# Varying an antibody against a plant gamma-butyrobetaine hydroxylase-like domain

The target is the gamma-butyrobetaine hydroxylase-like N-terminal domain-containing protein from Mesangiospermae.

Target sequence: MNQLQTALRRSIHTSPQQTTPRLTKISLHPPKTVEVEFADGSAFNLSAEFLRVHSPAVDSKIRSVGGEKVIYGRRHVGIMSAEPIGNYGLRVAFDDLHKTGIYTWDYFYHLGSNKFTLMRNYIRTLKKHGLSRDPQRRK

Starting antibody Fv, with heavy (H:) and light (L:) chains each numbered sequentially: VH: QVQLVQSGAEVKKPGASVKVSCKAFGYIFTDGMIHWVRQAPGQGLEWVGWIYPITGYANYAQKFQGRVTMTRDTSISTAYMELSRLRSDDTAVYYCAREPSERAYLGIWGQGTMVTVSS VL: DIQMTQSPSSVSASVGDRVTIACRASESISKTLNWYQQRPGKAPQLLIYAASTLQSGVPSRFSGSGSGTDFTLTINSLQPEDFATYYCQQFHFFPPTFGGGTKLEIK

The predicted pose of the binder on its target:
């Protein structure tokens, strides 16, 4: 018992210190995708919608639905522009006229590594509130 | 009117943990990032880590990996930094600061929280 | 981590003087450098971002320049309220890192 707990603590304690690998490639495919590759061999193809709904930028005019701030109707959103910021992130603008946001390389890694879980949770949130990924055709 | 207001000073013994709060006023809390930066008495500024309030994703300086946890509660617009297994050299003023979503700088700083670690 | 070296560590000057503070990065950081002012007992405040862009409300006597590894902060016609400690910060590489600071004291 004591030796096993010590070994488990040692294993956790000696885990690699770096949590996010270095970005090795970024490819912009406007208007629909961003492709990123990292030094650990990971490669992610991230859609404009996925980036938009997880944007670190939040417009002051986003309304709460059921006590939650929920982005919806963005299935067809496009990337309007993308600009590198230093060597740590990408400023992305979307064609739905919302403000730009900076996605850091570690945030891209987080989004890519958790893409299916994050998207599934987002879709569940939309369903909970009776909302859709599809834009509303009329007012 | 935009400001970050931090919890009060703490005195702790070595080996303990401390949790500092940072409440945002005057802007949308989930917009941008919150950084934590510390300053030992008479010393310079040292970056501890950052958190994206929108998702709760956080990342830390290597020095603090495994001892620091950054969280937030969006319902009360508050970010938290918890530092465990405190040592005397963790004695410092701990600041939270806001990076706006569109620019890479720390534009708004909290007033600081003094954490003293002594036997 | 990127090392940021400020010089001098302190400087004495008189009201009306021109003061120049240097900041050197251990690797090229392009123009991704910020300057902060910290008055005694207060939190830091942003002065300059992107090496040379003044934050809103910062007096025009402050200016920044540089790119790559060598950067400077210049204060023209020093005022009494400018006696503080100044920090550079790179935001080009993770993690962001600060210079050691330059304390500006009244002569």
């Amino acid at each position: 018992m004591n030796q096993l707990q010590t070994a488990l603590r040692r294993s956790i304690h000696t885990s690699p210190q770096q949590t996010t690998p270095r970005l090795t490639k970024i490819s912009l495919h406007p208007p629909k995708t961003v492709e990123v590759e990292f030094a650990d061999g990971s490669a992610f193809n991230l859609s404009a919608e996925f980036l938009r709904v997880h944007s670190p930028a939040v417009d002051s005019k986003i309304r709460s639905v059921g006590g939650e701030k929920v982005i919806y109707g963005r299935r067809h959103v496009g990337i309007m522009s993308a600009e590198p910021i230093g060597n740590y992130g990408l400023r992305v603008a979307f064609d739905d006229l919302h403000k730009t946001g900076i996605y850091t390389w570690d945030y891209f890694y987080h989004l890519g590594s958790n893409k299916f879980t994050l998207m599934r949770n987002y879709i569940r949130t939309l369903k909970k509130h009776g909302l859709s990924r599809d834009p509303q055709r009329r007012k | 009117q935009v400001q970050l207001v931090q919890s009060g000073a703490e005195v702790k013994k070595p080996g303990a943990s401390v949790k500092v709060s940072c409440k945002a006023f005057g802007y949308i809390f989930t917009d941008g990032m919150i950084h934590w930066v510390r300053q030992a008495p008479g010393q310079g500024l040292e970056w501890v880590g950052w958190i994206y309030p929108i998702t709760g994703y956080a990342n830390y300086a290597q020095k603090f990996q495994g001892r620091v946890t950054m969280t937030r509660d969006t319902s009360i617009s508050t970010a938290y930094m918890e530092l465990s297994r405190l040592r005397s050299d963790d004695t410092a003023v701990y600041y939270c600061a806001r990076e706006p979503s569109e620019r890479a700088y720390l534009g708004i700083w909290g007033q600081g929280t003094m954490v003293t670690v002594s036997s | 981590d990127i090392q940021m070296t400020q010089s001098p560590s302190s400087v004495s000057a008189s009201v009306g003087d021109r003061v120049t503070i240097a900041c050197r990065a251990s690797e090229s950081i392009s123009k991704t450098l910020n300057w902060y002012q910290q008055r005694p007992g207060k939190a830091p405040q942003l002065l300059i971002y992107a090496a040379s862009t003044l934050q809103s409300g910062v007096p025009s006597r402050f200016s920044g320049s540089g790119s790559g590894t060598d950067f400077t902060l210049t204060i023209n016609s020093l005022q009494p309220e400018d006696f503080a400690t100044y920090y550079c910060q790179q935001f080009h590489f993770f993690p962001p890192t600060f210079g050691g600071g330059t304390k500006l004291e009244i002569k």

All structures and binding changes described here are computational predictions, not laboratory observations.

Candidate 1. The mutation is H: isoleucine 28 to serine, in CDR-H1, where the isoleucine rests against the target's Val58 and Ser60 (target residues carry no prefix). Predicted binding after this mutation is sharply reduced. The model cannot place the variant reliably, so there are no new contacts to inspect. Serine is small and polar, and probably fails to cover Val58 as the larger, nonpolar isoleucine does. The starting sequence remains the working design.

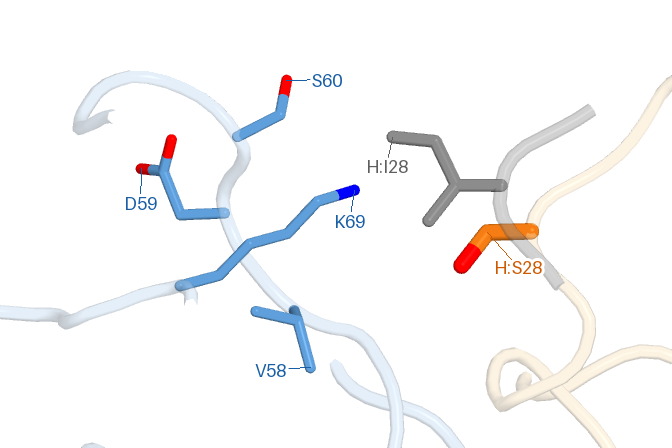
H: isoleucine 28 to serine, with the old side chain in gray, the new one in orange, and the target's Val58, Asp59, Ser60 and Lys69 in blue. Dashes in these pictures mark polar contacts in a single prediction; only those that persist from model to model count as bonds in the text.

Candidate 2. This one pairs H: aspartate 31 to alanine with H: serine 101 to arginine. The aspartate, in CDR-H1, touches Val58, hydrogen-bonds to its backbone and forms a salt bridge with Lys99. The serine, in CDR-H3, sits against Ala57 and shares a backbone hydrogen bond with Ile102. With both mutations, the antibody is expected to bind far less avidly, and neither is kept. No dependable complex emerges. Losing the aspartate's polar contacts could be responsible, as could crowding by the long arginine.

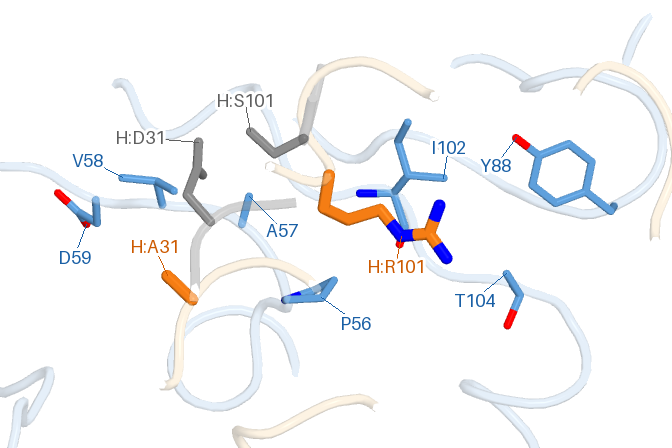
H: serine 101 to arginine and H: aspartate 31 to alanine, with target residues including Ala57, Val58 and Ile102.

Candidate 3. Here H: isoleucine 54 to threonine joins H: serine 101 to asparagine. The isoleucine, in CDR-H2, only grazes Ser55, Pro56, Val58 and Tyr107, while the serine contacts Ala57 and Ile102. Against the working design, this variant is predicted to bind much more weakly, and it is dropped. Its placement is uncertain. Threonine offers less nonpolar surface and asparagine needs more room, but the pair does not reveal which matters.

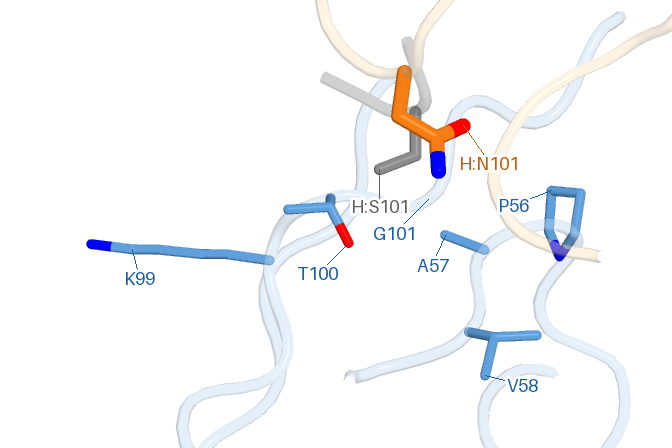
H: serine 101 to asparagine, shown with the target's Pro56 to Val58 and Lys99 to Gly101.

Candidate 4. In CDR-L3, L: phenylalanine 93 to serine replaces a ring that lies against Asn87. Modelled binding after this mutation is improved, and L:Ser93 enters the working design. The serine makes only glancing contact with Asn87 and Tyr88, so its own contacts do not explain the gain. A small polar residue may suit the neighborhood of Asn87 better, or let the adjacent L:His92 backbone settle against the target.

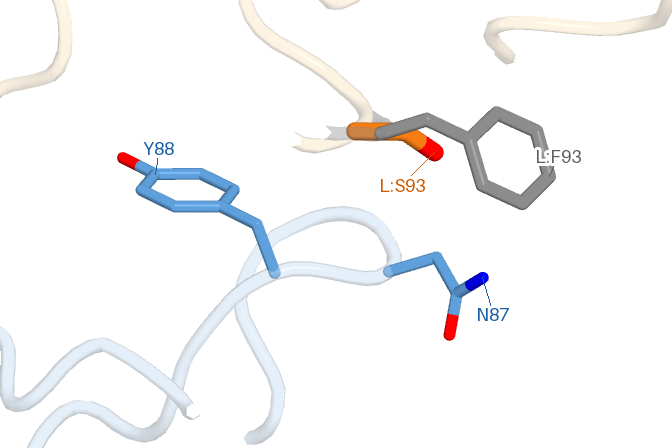
L: phenylalanine 93 to serine beside the target's Asn87 and Tyr88.

Candidate 5. The mutations are H: threonine 55 to valine and L: histidine 92 to phenylalanine. The threonine, in CDR-H2, leans on Tyr107. The histidine, in CDR-L3, lies along Gly86 and Asn87, and its backbone hydrogen-bonds to those of Asn87 and Tyr88. With this pair, the antibody is predicted to hold the target far less tightly, so the working design stands. The model finds no convincing arrangement. Both mutations remove polar groups, which may be the trouble at either site or both.

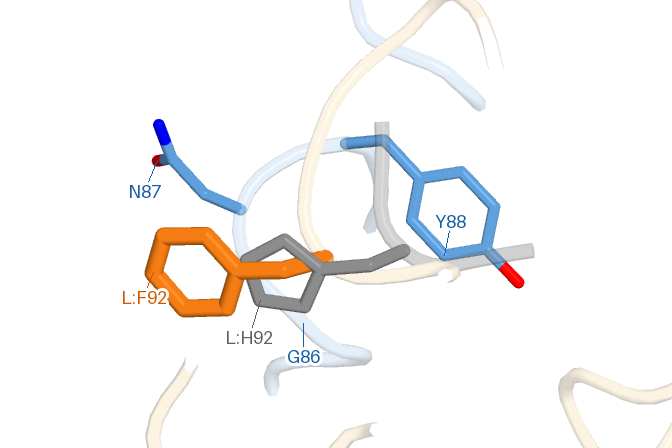
L: histidine 92 to phenylalanine with the target's Gly86, Asn87 and Tyr88.

Candidate 6. The mutation H: alanine 104 to proline alters a CDR-H3 residue that touches Tyr88. Compared with the working design, the variant has about the same computed binding, and the alanine stays. Proline meets Tyr88 too. The loop apparently accepts the more rigid residue without gaining anything from it.

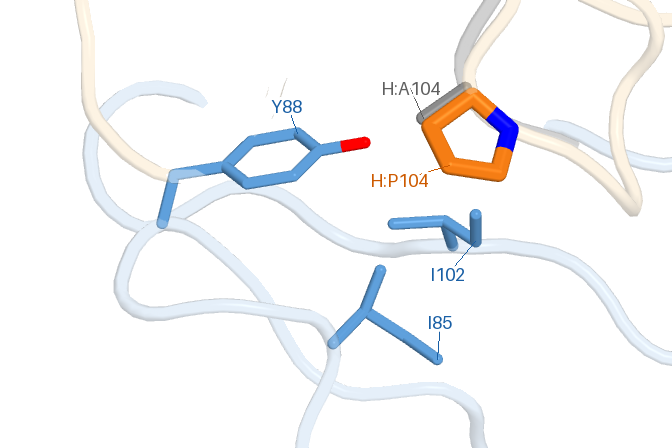
H: alanine 104 to proline with the target's Ile85, Tyr88 and Ile102.

Candidate 7. This combines H: tyrosine 57 to lysine with H: serine 101 to phenylalanine. The tyrosine, in CDR-H2, lies across Asp106, Tyr107 and His110, hydrogen-bonding to Thr20 and to both the side chain and backbone of Asp106. The serine still meets Ala57 and Ile102. Predicted binding after these mutations falls steeply, and both are discarded. No trustworthy structure results. Lysine could in principle pair with Asp106, but it lacks tyrosine's broad ring, and phenylalanine may be too bulky for the serine's place.

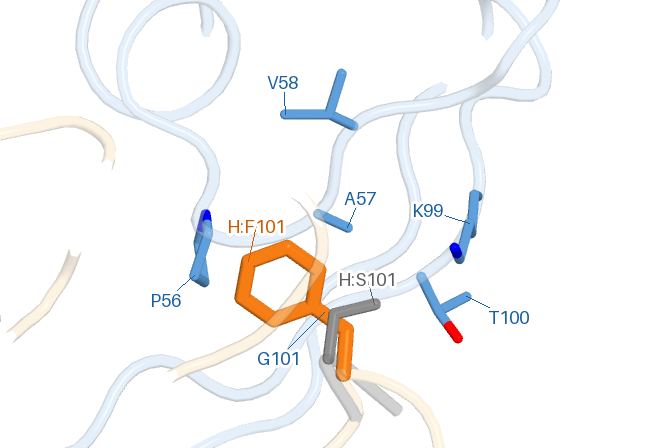
H: serine 101 to phenylalanine, overlaid on the working design's pose, with target residues including Ala57, Thr100 and Gly101.

Candidate 8. Now H: serine 101 to isoleucine comes alone, at the same spot beside Ala57 and Ile102. With isoleucine there, the antibody is expected to bind much less avidly, and the serine is retained. The model cannot settle on a bound position. Isoleucine has the same backbone groups available for bonding to Ile102, so the likely problem is a branched side chain that keeps the loop from coming close enough.

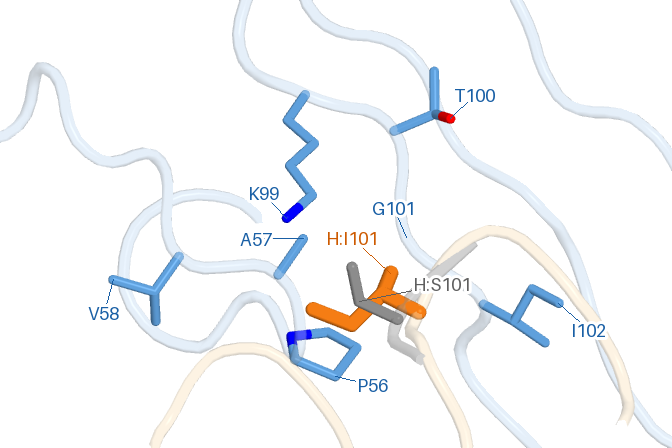
H: serine 101 to isoleucine, superimposed on the working design's pose, with target residues including Ala57, Thr100 and Ile102.

Candidate 9. In CDR-L1, L: threonine 32 to tyrosine changes a residue that just reaches Gly86. Set against the working design, this variant is predicted to bind far more tightly, and L:Tyr32 is carried forward with L:Ser93. The tyrosine covers Ile85 and Gly86 and hydrogen-bonds to the Gly86 backbone. Glycine has no side chain to shield its backbone, which probably makes it a good partner for a large ring with a polar tip. Elsewhere, H:Thr55 gains contact with His54, while H:Tyr57 loses its bond to Thr20.

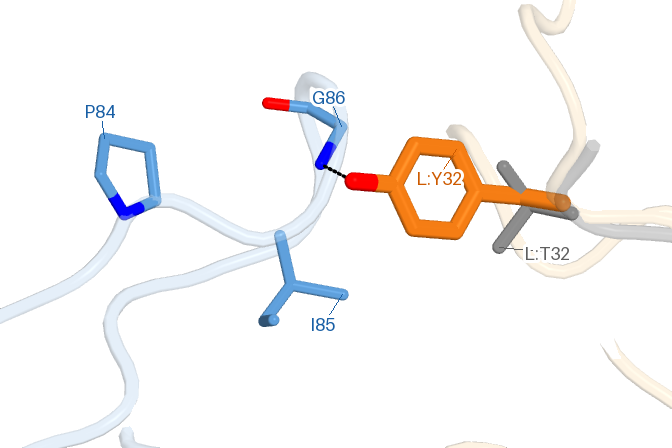
L: threonine 32 to tyrosine beside the target's Pro84, Ile85 and Gly86.

Candidate 10. The mutation H: threonine 55 to valine returns by itself, with the threonine now touching both His54 and Tyr107. Computed binding after the swap is greatly reduced, so the threonine stays. Valine keeps the Tyr107 contact but loses His54. Although H:Ile54 now presses on Pro56, H:Asp31 loses its hydrogen bond and salt bridge, and H:Gly32 loses its backbone bond to Pro56. Valine is nearly threonine's shape, which suggests that the hydroxyl helps seat the heavy chain. This mutation might also account for candidate 5, leaving the effect of L:Phe92 unknown.

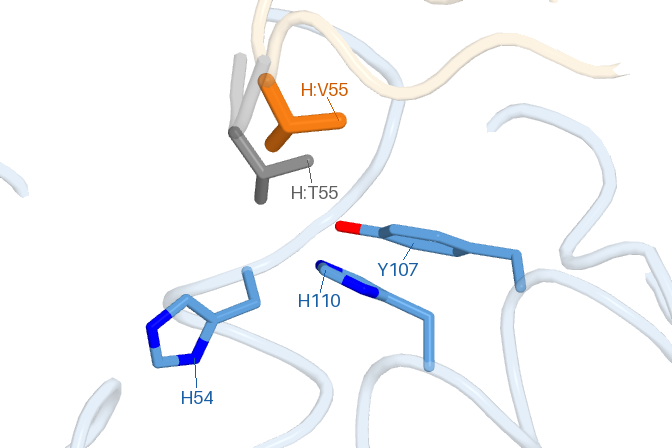
H: threonine 55 to valine with the target's His54, Tyr107 and His110.

Candidate 11. Here H: aspartate 31 to methionine accompanies H: glutamate 102 to asparagine. The aspartate engages Val58 and Lys99. The glutamate, in CDR-H3, rests on Thr100 and hydrogen-bonds to Arg91 through its own backbone. With these mutations, the antibody is modelled as binding far less strongly, and neither is adopted. The bound geometry is unresolved. Each removes a negative charge near a positive target residue, a plausible cost that cannot be assigned to just one of them.

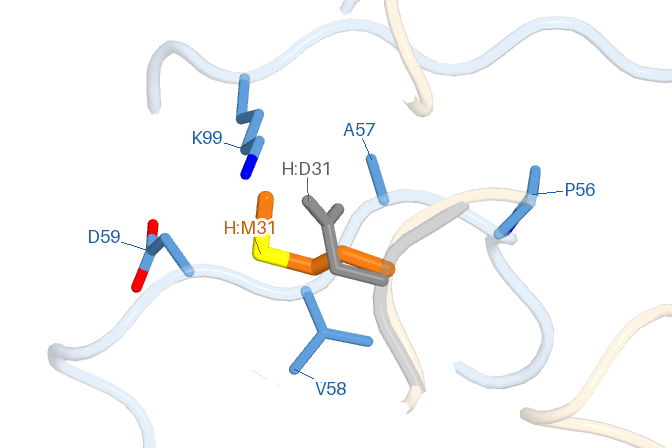
H: aspartate 31 to methionine, laid over the working design's pose, with the target's Pro56 to Asp59 and Lys99.

Candidate 12. The single mutation H: glutamate 102 to leucine changes that same neighbor of Arg91 and Thr100. Relative to the working design, the variant is a much weaker binder in the prediction, and it is set aside. No reliable contacts can be read. Since the bond to Arg91 comes from the backbone, the glutamate side chain may contribute through its fit against Thr100 or a longer-range attraction to Arg91 and Lys99. Neither leucine nor asparagine supplies that charge.

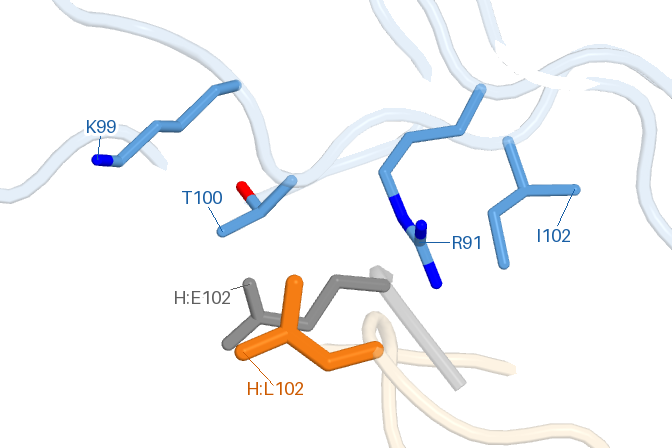
H: glutamate 102 to leucine among the target's Arg91, Lys99, Thr100 and Ile102.

Candidate 13. This time H: serine 101 to asparagine stands alone. In the working design, the serine hydrogen-bonds to the Thr100 backbone as well as contacting Ala57 and Ile102. Predicted binding after the mutation drops a long way, and the serine remains. The antibody shifts on the target, leaving asparagine only brushing those three residues. H:Ile28 slips off Ser60, and H:Asp31 loses its hydrogen bond and salt bridge. A tight space that suits serine's size and hydroxyl would fit all four replacements tried here.

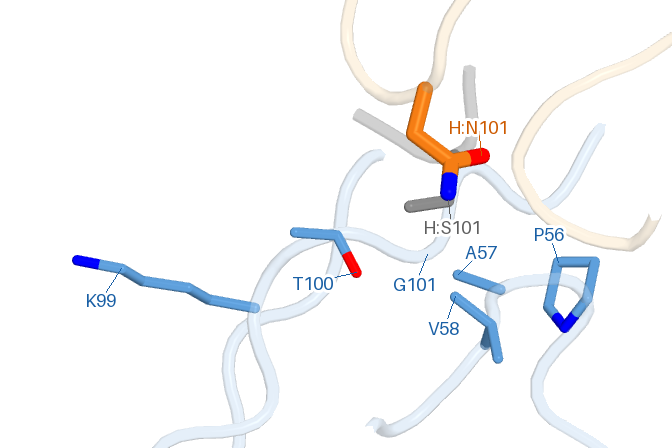
H: serine 101 to asparagine, with target residues including Ala57, Val58, Lys99 and Thr100.

Candidate 14. The mutations are H: arginine 103 to glutamine, in CDR-H3, and L: phenylalanine 94 to lysine, in CDR-L3. The arginine sits near Arg91, another positive charge, and the phenylalanine skims Asp106. With both changes, the antibody is expected to bind more avidly, and this becomes the working design. Glutamine lightly touches Arg91 and Ile102, and lysine does the same with Tyr88 and Asp106. Meanwhile H:Thr55 gains a hydrogen bond to Tyr107, and H:Glu99 settles against Tyr88. Less repulsion at Arg91 and some attraction to Asp106 are both reasonable explanations, though neither is tested separately.

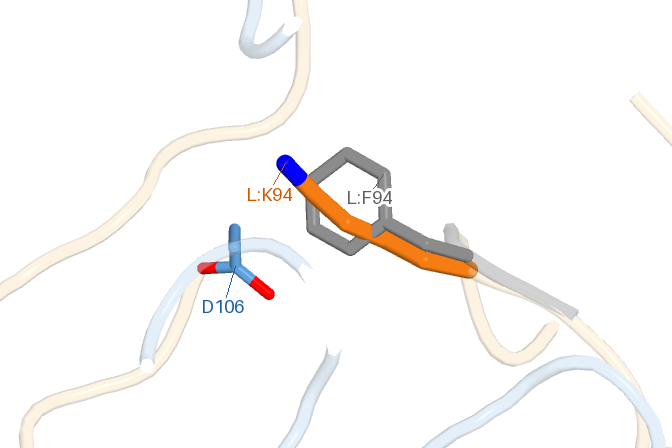
L: phenylalanine 94 to lysine near the target's Asp106.

Candidate 14 is the best design overall, predicted to bind far better than the start and modelled with a confident interface. It carries H:Gln103, L:Tyr32, L:Ser93 and L:Lys94.

Its sequence: VH: QVQLVQSGAEVKKPGASVKVSCKAFGYIFTDGMIHWVRQAPGQGLEWVGWIYPITGYANYAQKFQGRVTMTRDTSISTAYMELSRLRSDDTAVYYCAREPSEQAYLGIWGQGTMVTVSS VL: DIQMTQSPSSVSASVGDRVTIACRASESISKYLNWYQQRPGKAPQLLIYAASTLQSGVPSRFSGSGSGTDFTLTINSLQPEDFATYYCQQFHSKPPTFGGGTKLEIK

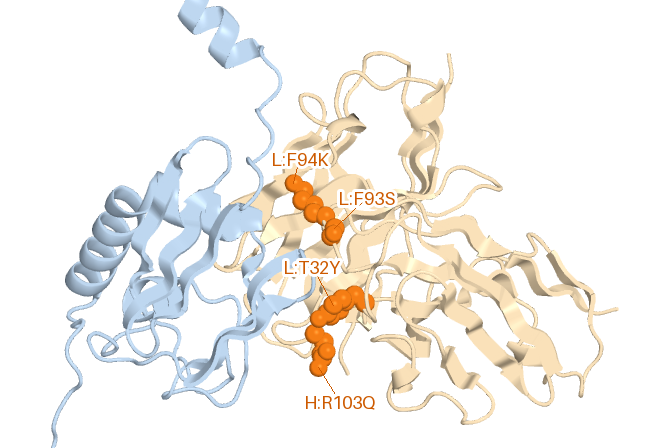
The whole final complex, with the target in pale blue, the antibody in pale orange, and side chains that differ from the start as orange spheres.

So what does this target want from a binder? The predictions favor aromatic and hydrogen-bonding side chains around Tyr88, Asp106 and Tyr107. H:Trp50, H:Tyr52, H:Tyr57, H:Asn59, H:Glu99 and L:Phe91 carry that part of the modelled interface, though none is mutated alone, and nearby H:Thr55 appears to need its hydroxyl. Along the Pro56 to Ser60 loop, they favor a nonpolar H:Ile28, an acidic H:Asp31 that also reaches Lys99, and a small H:Ser101 against Ala57. On the light chain, the clearest predicted gain comes from L:Tyr32 over Ile85 and Gly86, while serine is preferred to phenylalanine beside the backbone bonds of L:His92.

The predictions also lean toward compatible charges: an acidic H:Glu102 and, as a pair, a neutral H:Gln103 near Arg91 with L:Lys94 near Asp106. They argue most clearly against enlarging H:Ser101, shrinking H:Ile28 to a polar residue, or replacing H:Thr55 or H:Glu102 with a nonpolar one.